Engineer: The target is a metal-sensitive transcriptional regulator from a Chloroflexota bacterium.

Target sequence: MSDASSDRQRDEILNRLRRVEGQIRGIQRMVEQGRDCEAIVTQLLAARAALSKAGLEIMSTHIEHCLTVERDGTGPSGLDRVVSYFLQFAEPPAQAPCIGDEDLSRPG

Starting binder: DELVLSEEMAEELLEEIDEQIEEAEEEGDSEREVEFLRFLRRRVARKIRRGETRQADFAPIFRDIARRIPKMSPAARRRIGRIVILTLRLFANA

Structure prediction before any mutation:
Amino acid sequence: MSDASSDRQRDEILNRLRRVEGQIRGIQRMVEQGRDCEAIVTQLLAARAALSKAGLEIMSTHIEHCLTVERDGTGPSGLDRVVSYFLQFAEPPAQAPCIGDEDLSRPG
Amino acid sequence: DELVLSEEMAEELLEEIDEQIEEAEEEGDSEREVEFLRFLRRRVARKIRRGETRQADFAPIFRDIARRIPKMSPAARRRIGRIVILTLRLFANA
């Protein structure tokens, strides 16, 4: 089976993950530099969005494979799993406000 | 940083659903399965009209899909799978 299309999908996922890795490194530097909480959280939210996009790309690739080789069976289909994962991404856990026990404004 | 579909992306999703409905009718899918696709189209069209195109706004639609999966024929799973794939790809590029 040709892997050219699969290689492009893999490269796109890796590129998205590398982008997130760079964003995390940037956030680490902001914390080391003592940047204020608003600046750090803004970058963290951007990194979260980028990671979510990587997850969506992974899930779409997974469904595509499952649909091409799926046959009747006793277990849940790949569609079940991906719909469940989409719901987990769409309904984020209770978001912590920038108040309470976590204070990112302190130097390390 | 909520993922939100642009108007153009949301219309692309409606076009995909319309394509799947047309193919389902041409291939003789059951009336019940075609009706579910039309139901999904109405849900998505309503979201677009209301400007509710954030990822979280689509959660109820995906819950409806999840409830129907055990009852889907292989053809229905394939069609719903294509709609889901496009939805995921649109949000990945939002």
């Amino acid at each position: 089976m040709s892997d050219a299309s699969s290689d492009r999908q893999r490269d796109e996922i890796l590129n998205r993950l590398r982008r997130v890795e760079g964003q995390i490194r940037g956030i680490q530097r902001m914390v080391e530099q003592g940047r204020d909480c608003e600046a750090i959280v803004t970058q963290l939210l951007a990194a979260r969005a980028a990671l979510s996009k990587a997850g969506l790309e992974i899930m779409s690739t997974h469904i595509e494979h499952c649909l091409t080789v799926e046959r009747d069976g006793t277990g849940p289909s790949g569609l079940d799993r991906v719909v469940s994962y989409f719901l987990q991404f769409a309904e984020p856990p209770a978001q912590a406000p920038c108040i309470g026990d976590e204070d990112l404004s302190r130097p390390g | 940083d909520e993922l939100v579909l642009s108007e153009e992306m949301a219309e692309e999703l409606l076009e995909e659903i319309d394509e799947q409905i047309e193919e389902a009718e041409e291939e003789g899918d059951s009336e019940r399965e075609v009706e579910f696709l039309r139901f999904l189209r109405r849900r998505v069209a309503r979201k677009i009209r209301r400007g509710e195109t954030r990822q979280a706004d689509f959660a109820p639609i995906f819950r409806d899909i999840a409830r129907r999966i055990p009852k889907m024929s292989p053809a229905a799973r394939r069609r719903i799978g294509r709609i889901v794939i496009l939805t995921l790809r649109l949000f990945a590029n939002a």

Analyst: All structures and binding outcomes here are computed, not measured.

Engineer: The first round mutates the binder with P74→R + A92→W. P74 grazes target D72, and A92's backbone hydrogen-bonds to target R16. Does that cost us binding?

Analyst: Yes, predicted binding falls sharply. R74 forms a salt bridge with target E70, and W92 lies against target E12, R16, K53, L56 and E57. Binder positions 92 and 93 both lose their hydrogen bonds to R16, so the bulky ring may displace the binder's tail.

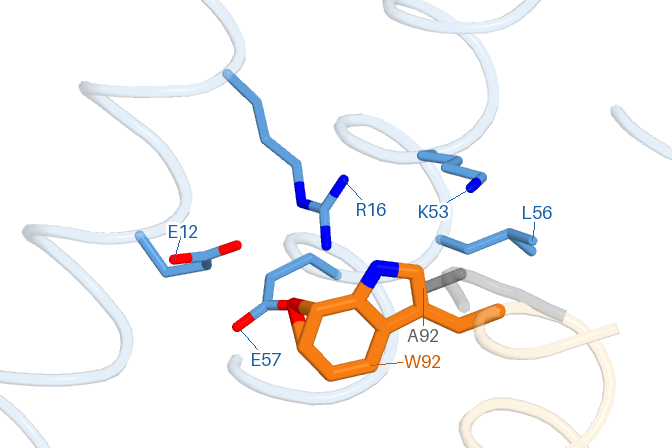
A92→W beside target E12, R16, K53, L56 and E57, with the old side chain gray, the new one orange and target residues blue. Throughout, dashed lines are the polar contacts of just the one model drawn; the text follows the consensus of the predictions, so the two can differ.

Engineer: Take Q55→M + M72→K + L88→R. Q55 contacts target F86, F89 and A90, M72 brushes target L79, and L88 sits against target M59, S60 and F86. How does this compare with the parent, our best design so far?

Analyst: It is predicted to bind far worse, with no reliable placement on the target. Putting a charge into L88's largely hydrophobic site is the likeliest cause.

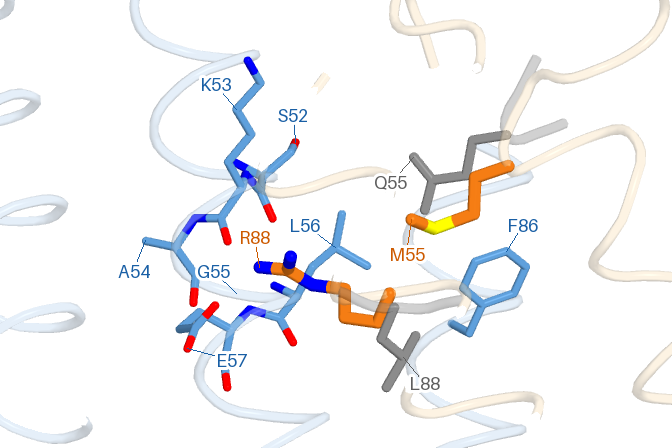
L88→R and Q55→M overlaid on the parent's pose, near target K53, L56, E57 and F86.

Engineer: L3→W + F91→Y, where L3 touches target K53 and F91 touches target F86. Gain, loss or wash?

Analyst: A predicted wash. W3 spreads over target S52, K53, L56 and E91, while Y91 keeps F86 and adds a backbone hydrogen bond to K53. Binder F58 and F62 lose hydrophobic contacts, perhaps cancelling those gains.

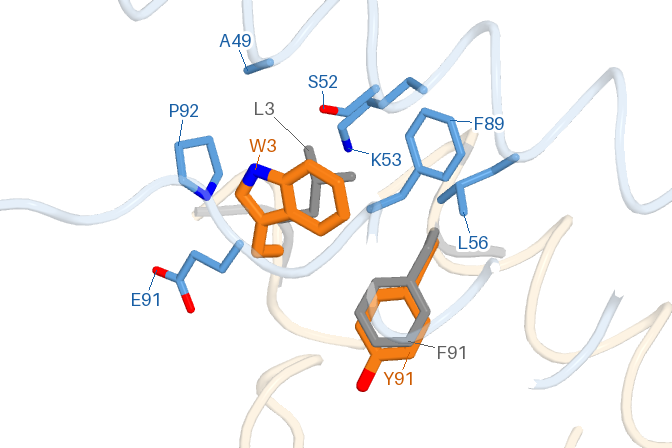
L3→W and F91→Y near target S52, K53, L56 and E91.

Engineer: In D1→H + E11→Q + I85→K, D1 touches target L45, E11 has no stable contact, and I85 rests on target I63 and E64. Any cost?

Analyst: No, predicted binding holds. H1 adds target A46, and Q11 stays clear. K85 keeps both contacts and forms a salt bridge to E64 while binder R89 loses its own, which looks like an even trade.

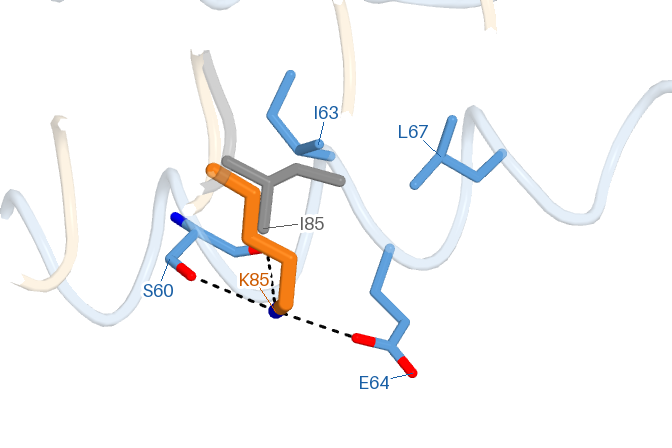
I85→K with target S60, I63, E64 and L67.

Engineer: Consider D1→K + Q55→W + R63→F. Besides the D1 and Q55 contacts already described, R63 lies on target L87 and pairs with target E91. Where does that leave us?

Analyst: Below the parent in predicted binding. K1 only skims target A49, W55 contacts target L56, F86 and A90, and F63 keeps L87 but cannot pair with E91. That lost bridge may matter, as may binder F58 leaving F86.

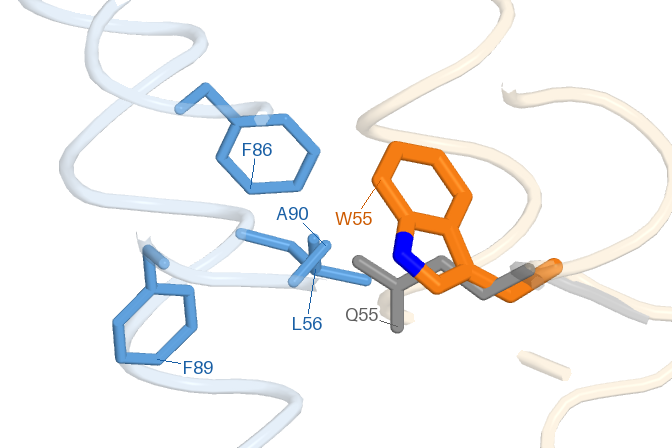
Q55→W with target L56, F86, F89 and A90.

Engineer: D1→V + F62→M + I80→K. D1 meets target L45, F62 spans target V83, F86 and L87, and I80 touches target L79. Up, down or level?

Analyst: Down, by prediction. M62 retains only F86, while V1 and K80 hardly reach the target. Methionine probably covers this hydrophobic patch less well than the ring.

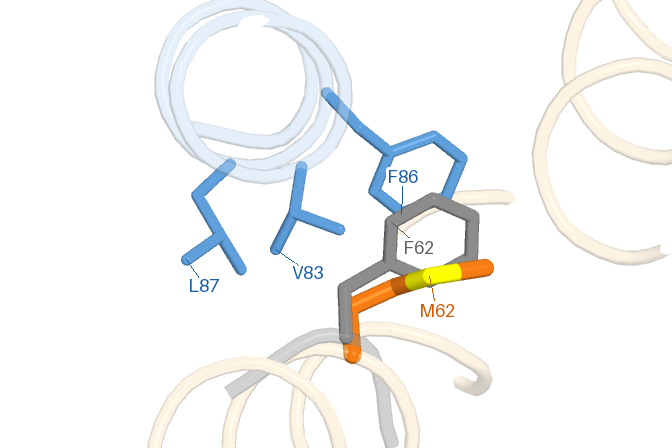
F62→M with target V83, F86 and L87.

Engineer: F62→Y + I80→N + I85→G changes the residues on that patch, on target L79, and on target I63 and E64. Do we lose anything?

Analyst: Yes, modelled binding weakens. Y62 keeps only L87, N80 loses contact, and G85 offers just a backbone hydrogen bond to target S60. Each mutation reduces hydrophobic packing, so the blame may be shared.

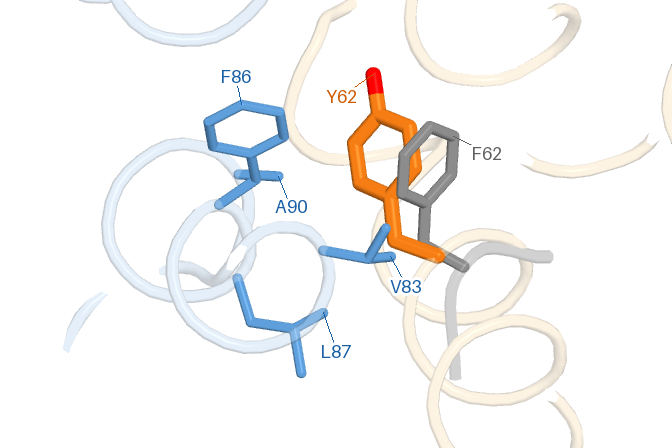
F62→Y with target V83, F86, L87 and A90.

Engineer: How does F62→Y + R89→M compare? F62 covers the same patch, and R89 pairs with target E64.

Analyst: Far worse in the prediction, which finds no dependable binding position. A hydroxyl beside a greasy patch and a deleted salt bridge are both plausible causes.

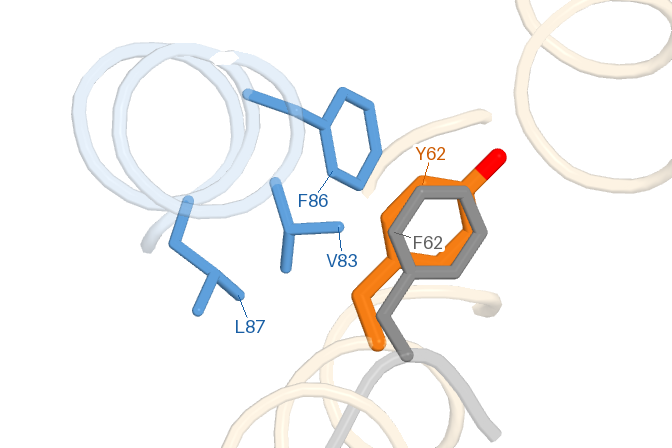
F62→Y near target V83, F86 and L87.

Engineer: D1→E + F91→M + A92→E, replacing residues that meet target L45, F86 and R16 respectively. Gain, loss or wash?

Analyst: A predicted loss. E1 pairs with target R48, and M91 keeps F86. E92 pairs with R16 but sits close to target E57. That repulsion, with looser packing by binder F58, F62 and V84, may outweigh the new bridges.

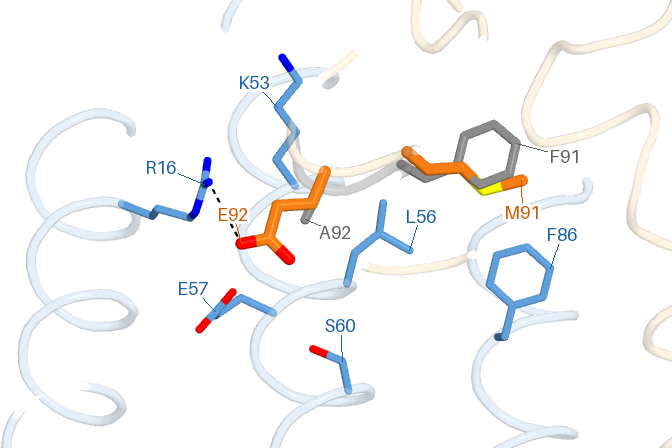
A92→E and F91→M near target R16, L56, E57 and F86.

Engineer: Is there a price for F62→K + R77→Q + I80→R? F62 and I80 hold their hydrophobic contacts in the parent, and R77 brushes target L67 and L79.

Analyst: A steep predicted one, and the complex becomes uncertain. Charges facing target V83, F86, L87 and L79 probably cost too much to shield from water.

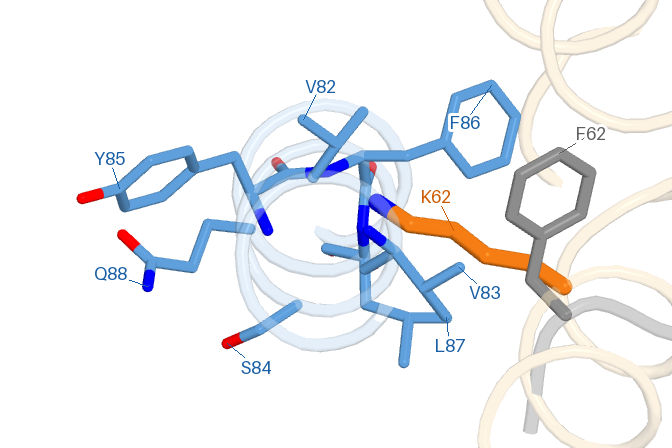
F62→K overlaid on the parent's pose, near target V83, F86 and L87.

Engineer: With A59→V + F91→L, A59 touches target E91 and F91 touches target F86. How do we stand against the parent?

Analyst: Predicted binding improves, and this becomes the parent. V59 adds target A90, plausibly filling a small gap. L91 only grazes target K53, L56 and F86, so its contacts don't explain the gain.

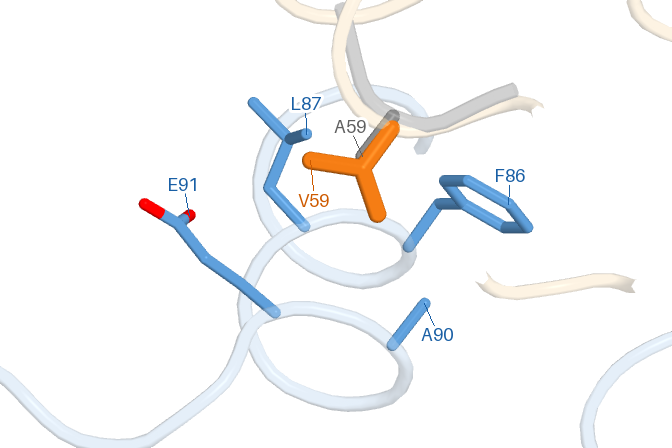
A59→V with target F86, L87, A90 and E91.

Engineer: E11→Q + I69→L + R78→F. E11 is off the interface, I69 contacts target L79, D80 and V83, and R78 skims target L67. Which way does it go?

Analyst: A predicted gain, and all three carry forward. Q11 stays clear, L69 keeps the same partners, and F78 settles on L67. Binder I65 gains V83, though binder I80 leaves L79. Covering L67 with a ring is a plausible benefit.

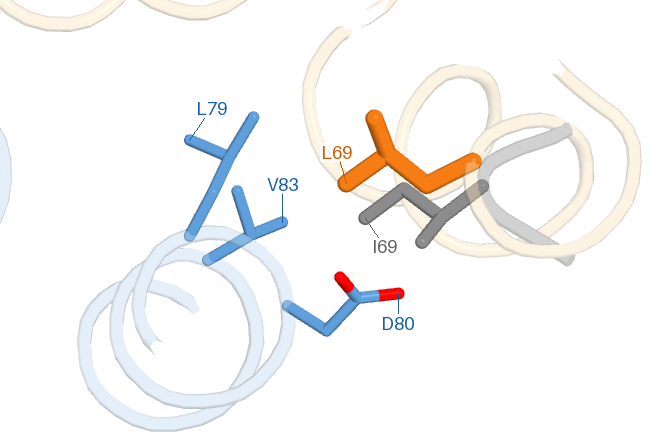
I69→L with target L79, D80 and V83.

Engineer: Does L69→R + P70→Y + L91→Y cost us? L69 has those same partners, P70 brushes target D80, and L91 rests on target F86.

Analyst: Yes, heavily, in the prediction. R69 pairs with D80 but abandons L79 and V83, Y70 makes no lasting contact, and Y91 keeps F86. Since Y91 appeared in an earlier wash, I suspect the lost packing at 69 or the removed loop proline.

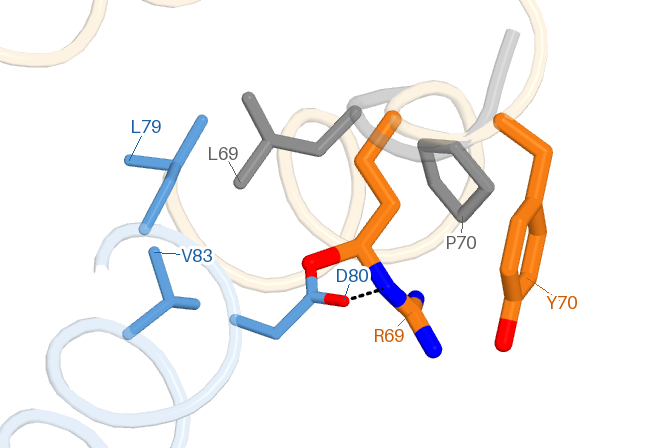
L69→R and P70→Y with target L79, D80 and V83.

Engineer: L3→I + F78→K + L91→V alters the residues on target K53, L67 and F86 respectively. How does it compare?

Analyst: It is expected to bind much worse. I3 keeps K53, K78 scarcely reaches L67, and V91 trades F86 for target L56. Uncovering those hydrophobic spots probably hurts.

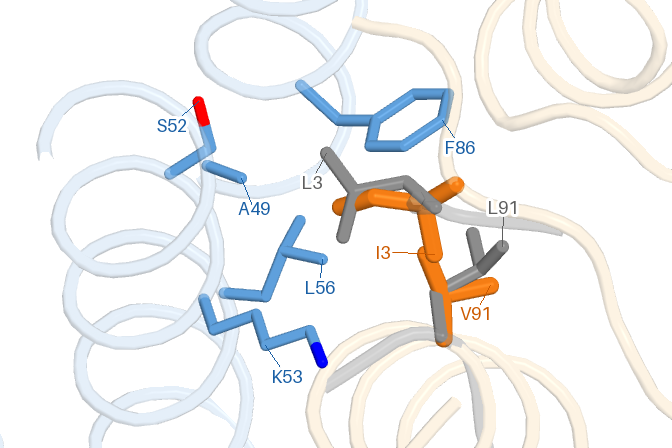
L3→I and L91→V near target K53, L56 and F86.

Engineer: V59→A + L88→Q + R89→P. V59 meets target A90, L88 meets target M59, S60 and F86, and R89 pairs with target E64. Gain, loss or wash?

Analyst: A large predicted loss, with no trustworthy arrangement of the complex. Glutamine brings polarity to a hydrophobic site, while proline removes the salt bridge and probably disrupts the binder's fourth helix.

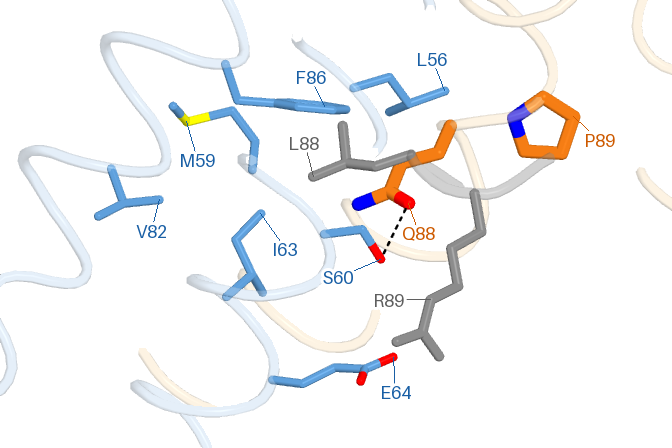
L88→Q and R89→P near target M59, S60, E64 and F86.

Engineer: In D1→S + Q55→M + I85→L, D1 now has no stable contact, Q55 touches target F86 and A90, and I85 touches target I63 and E64. Any cost?

Analyst: No, predicted binding improves, giving a new parent. S1 stays free, M55 adds target L56, L85 adds target S60, and binder R77 pairs with target E70. Broader packing likely helps, which suggests Q55→M was not what sank the second round.

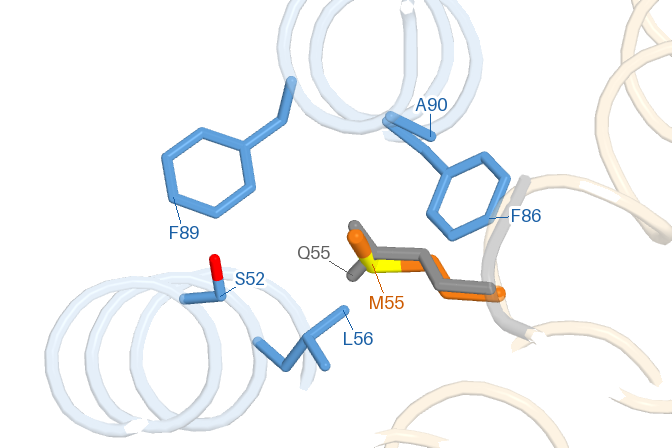
Q55→M with target S52, L56, F86, F89 and A90.

Engineer: V84→M + L91→I + A94→E. V84 contacts target I63, L91 contacts target F86, and A94's backbone hydrogen-bonds to target K53. How does that compare?

Analyst: Predicted binding is worse. M84 adds target V82 and V83, I91 adds target L56, and E94 keeps the hydrogen bond. Binder L3, I65 and R77 lose packing, so the larger methionine may nudge its neighbours away, though the cause is unclear.

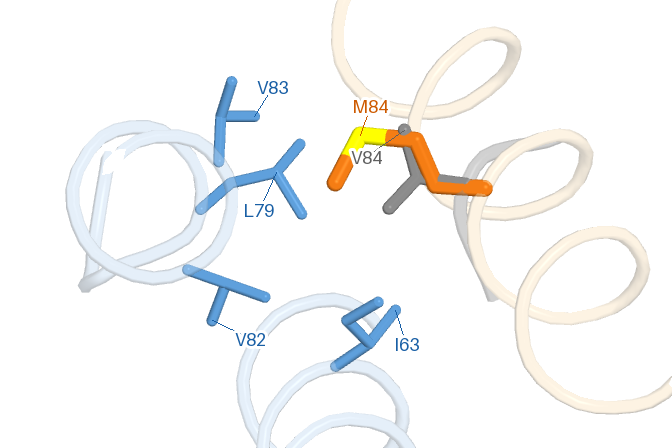
V84→M with target I63, L79, V82 and V83.

Engineer: Which design comes out best overall?

Analyst: The one carrying D1→S + E11→Q + Q55→M + A59→V + I69→L + R78→F + I85→L + F91→L. It is predicted to bind far better than the start, with a confidently modelled interface.

Final binder: SELVLSEEMAQELLEEIDEQIEEAEEEGDSEREVEFLRFLRRRVARKIRRGETRMADFVPIFRDIARRLPKMSPAARFRIGRIVLLTLRLLANA

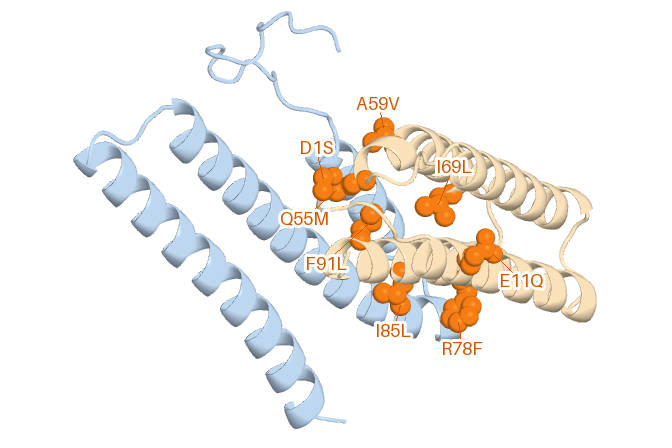
The final complex, with the target pale blue, the binder pale orange and side chains that differ from the start as orange spheres.

Engineer: What does this target want from a binder?

Analyst: The predictions favor hydrophobic coverage by the binder's third and fourth helices, though mutations always came in groups, so individual credit is inferred. Binder F62 and L88 look central, joining M55, F58 and L91 around target F86. V59 suits target L87 and A90, I65 meets target V83, L69 covers target L79, F78 covers target L67, and V84 and L85 meet target I63.

Around that core, they favor binder R63, R77 and R89 pairing with target E91, E70 and D80, and E64 respectively, and a small residue at 92 that lets the tail hydrogen-bond to target R16 and K53. They disfavor polar or charged replacements at binder 62, 69 and 88, bulk or negative charge at 92, proline at 89, and salt bridges bought by giving up hydrophobic packing.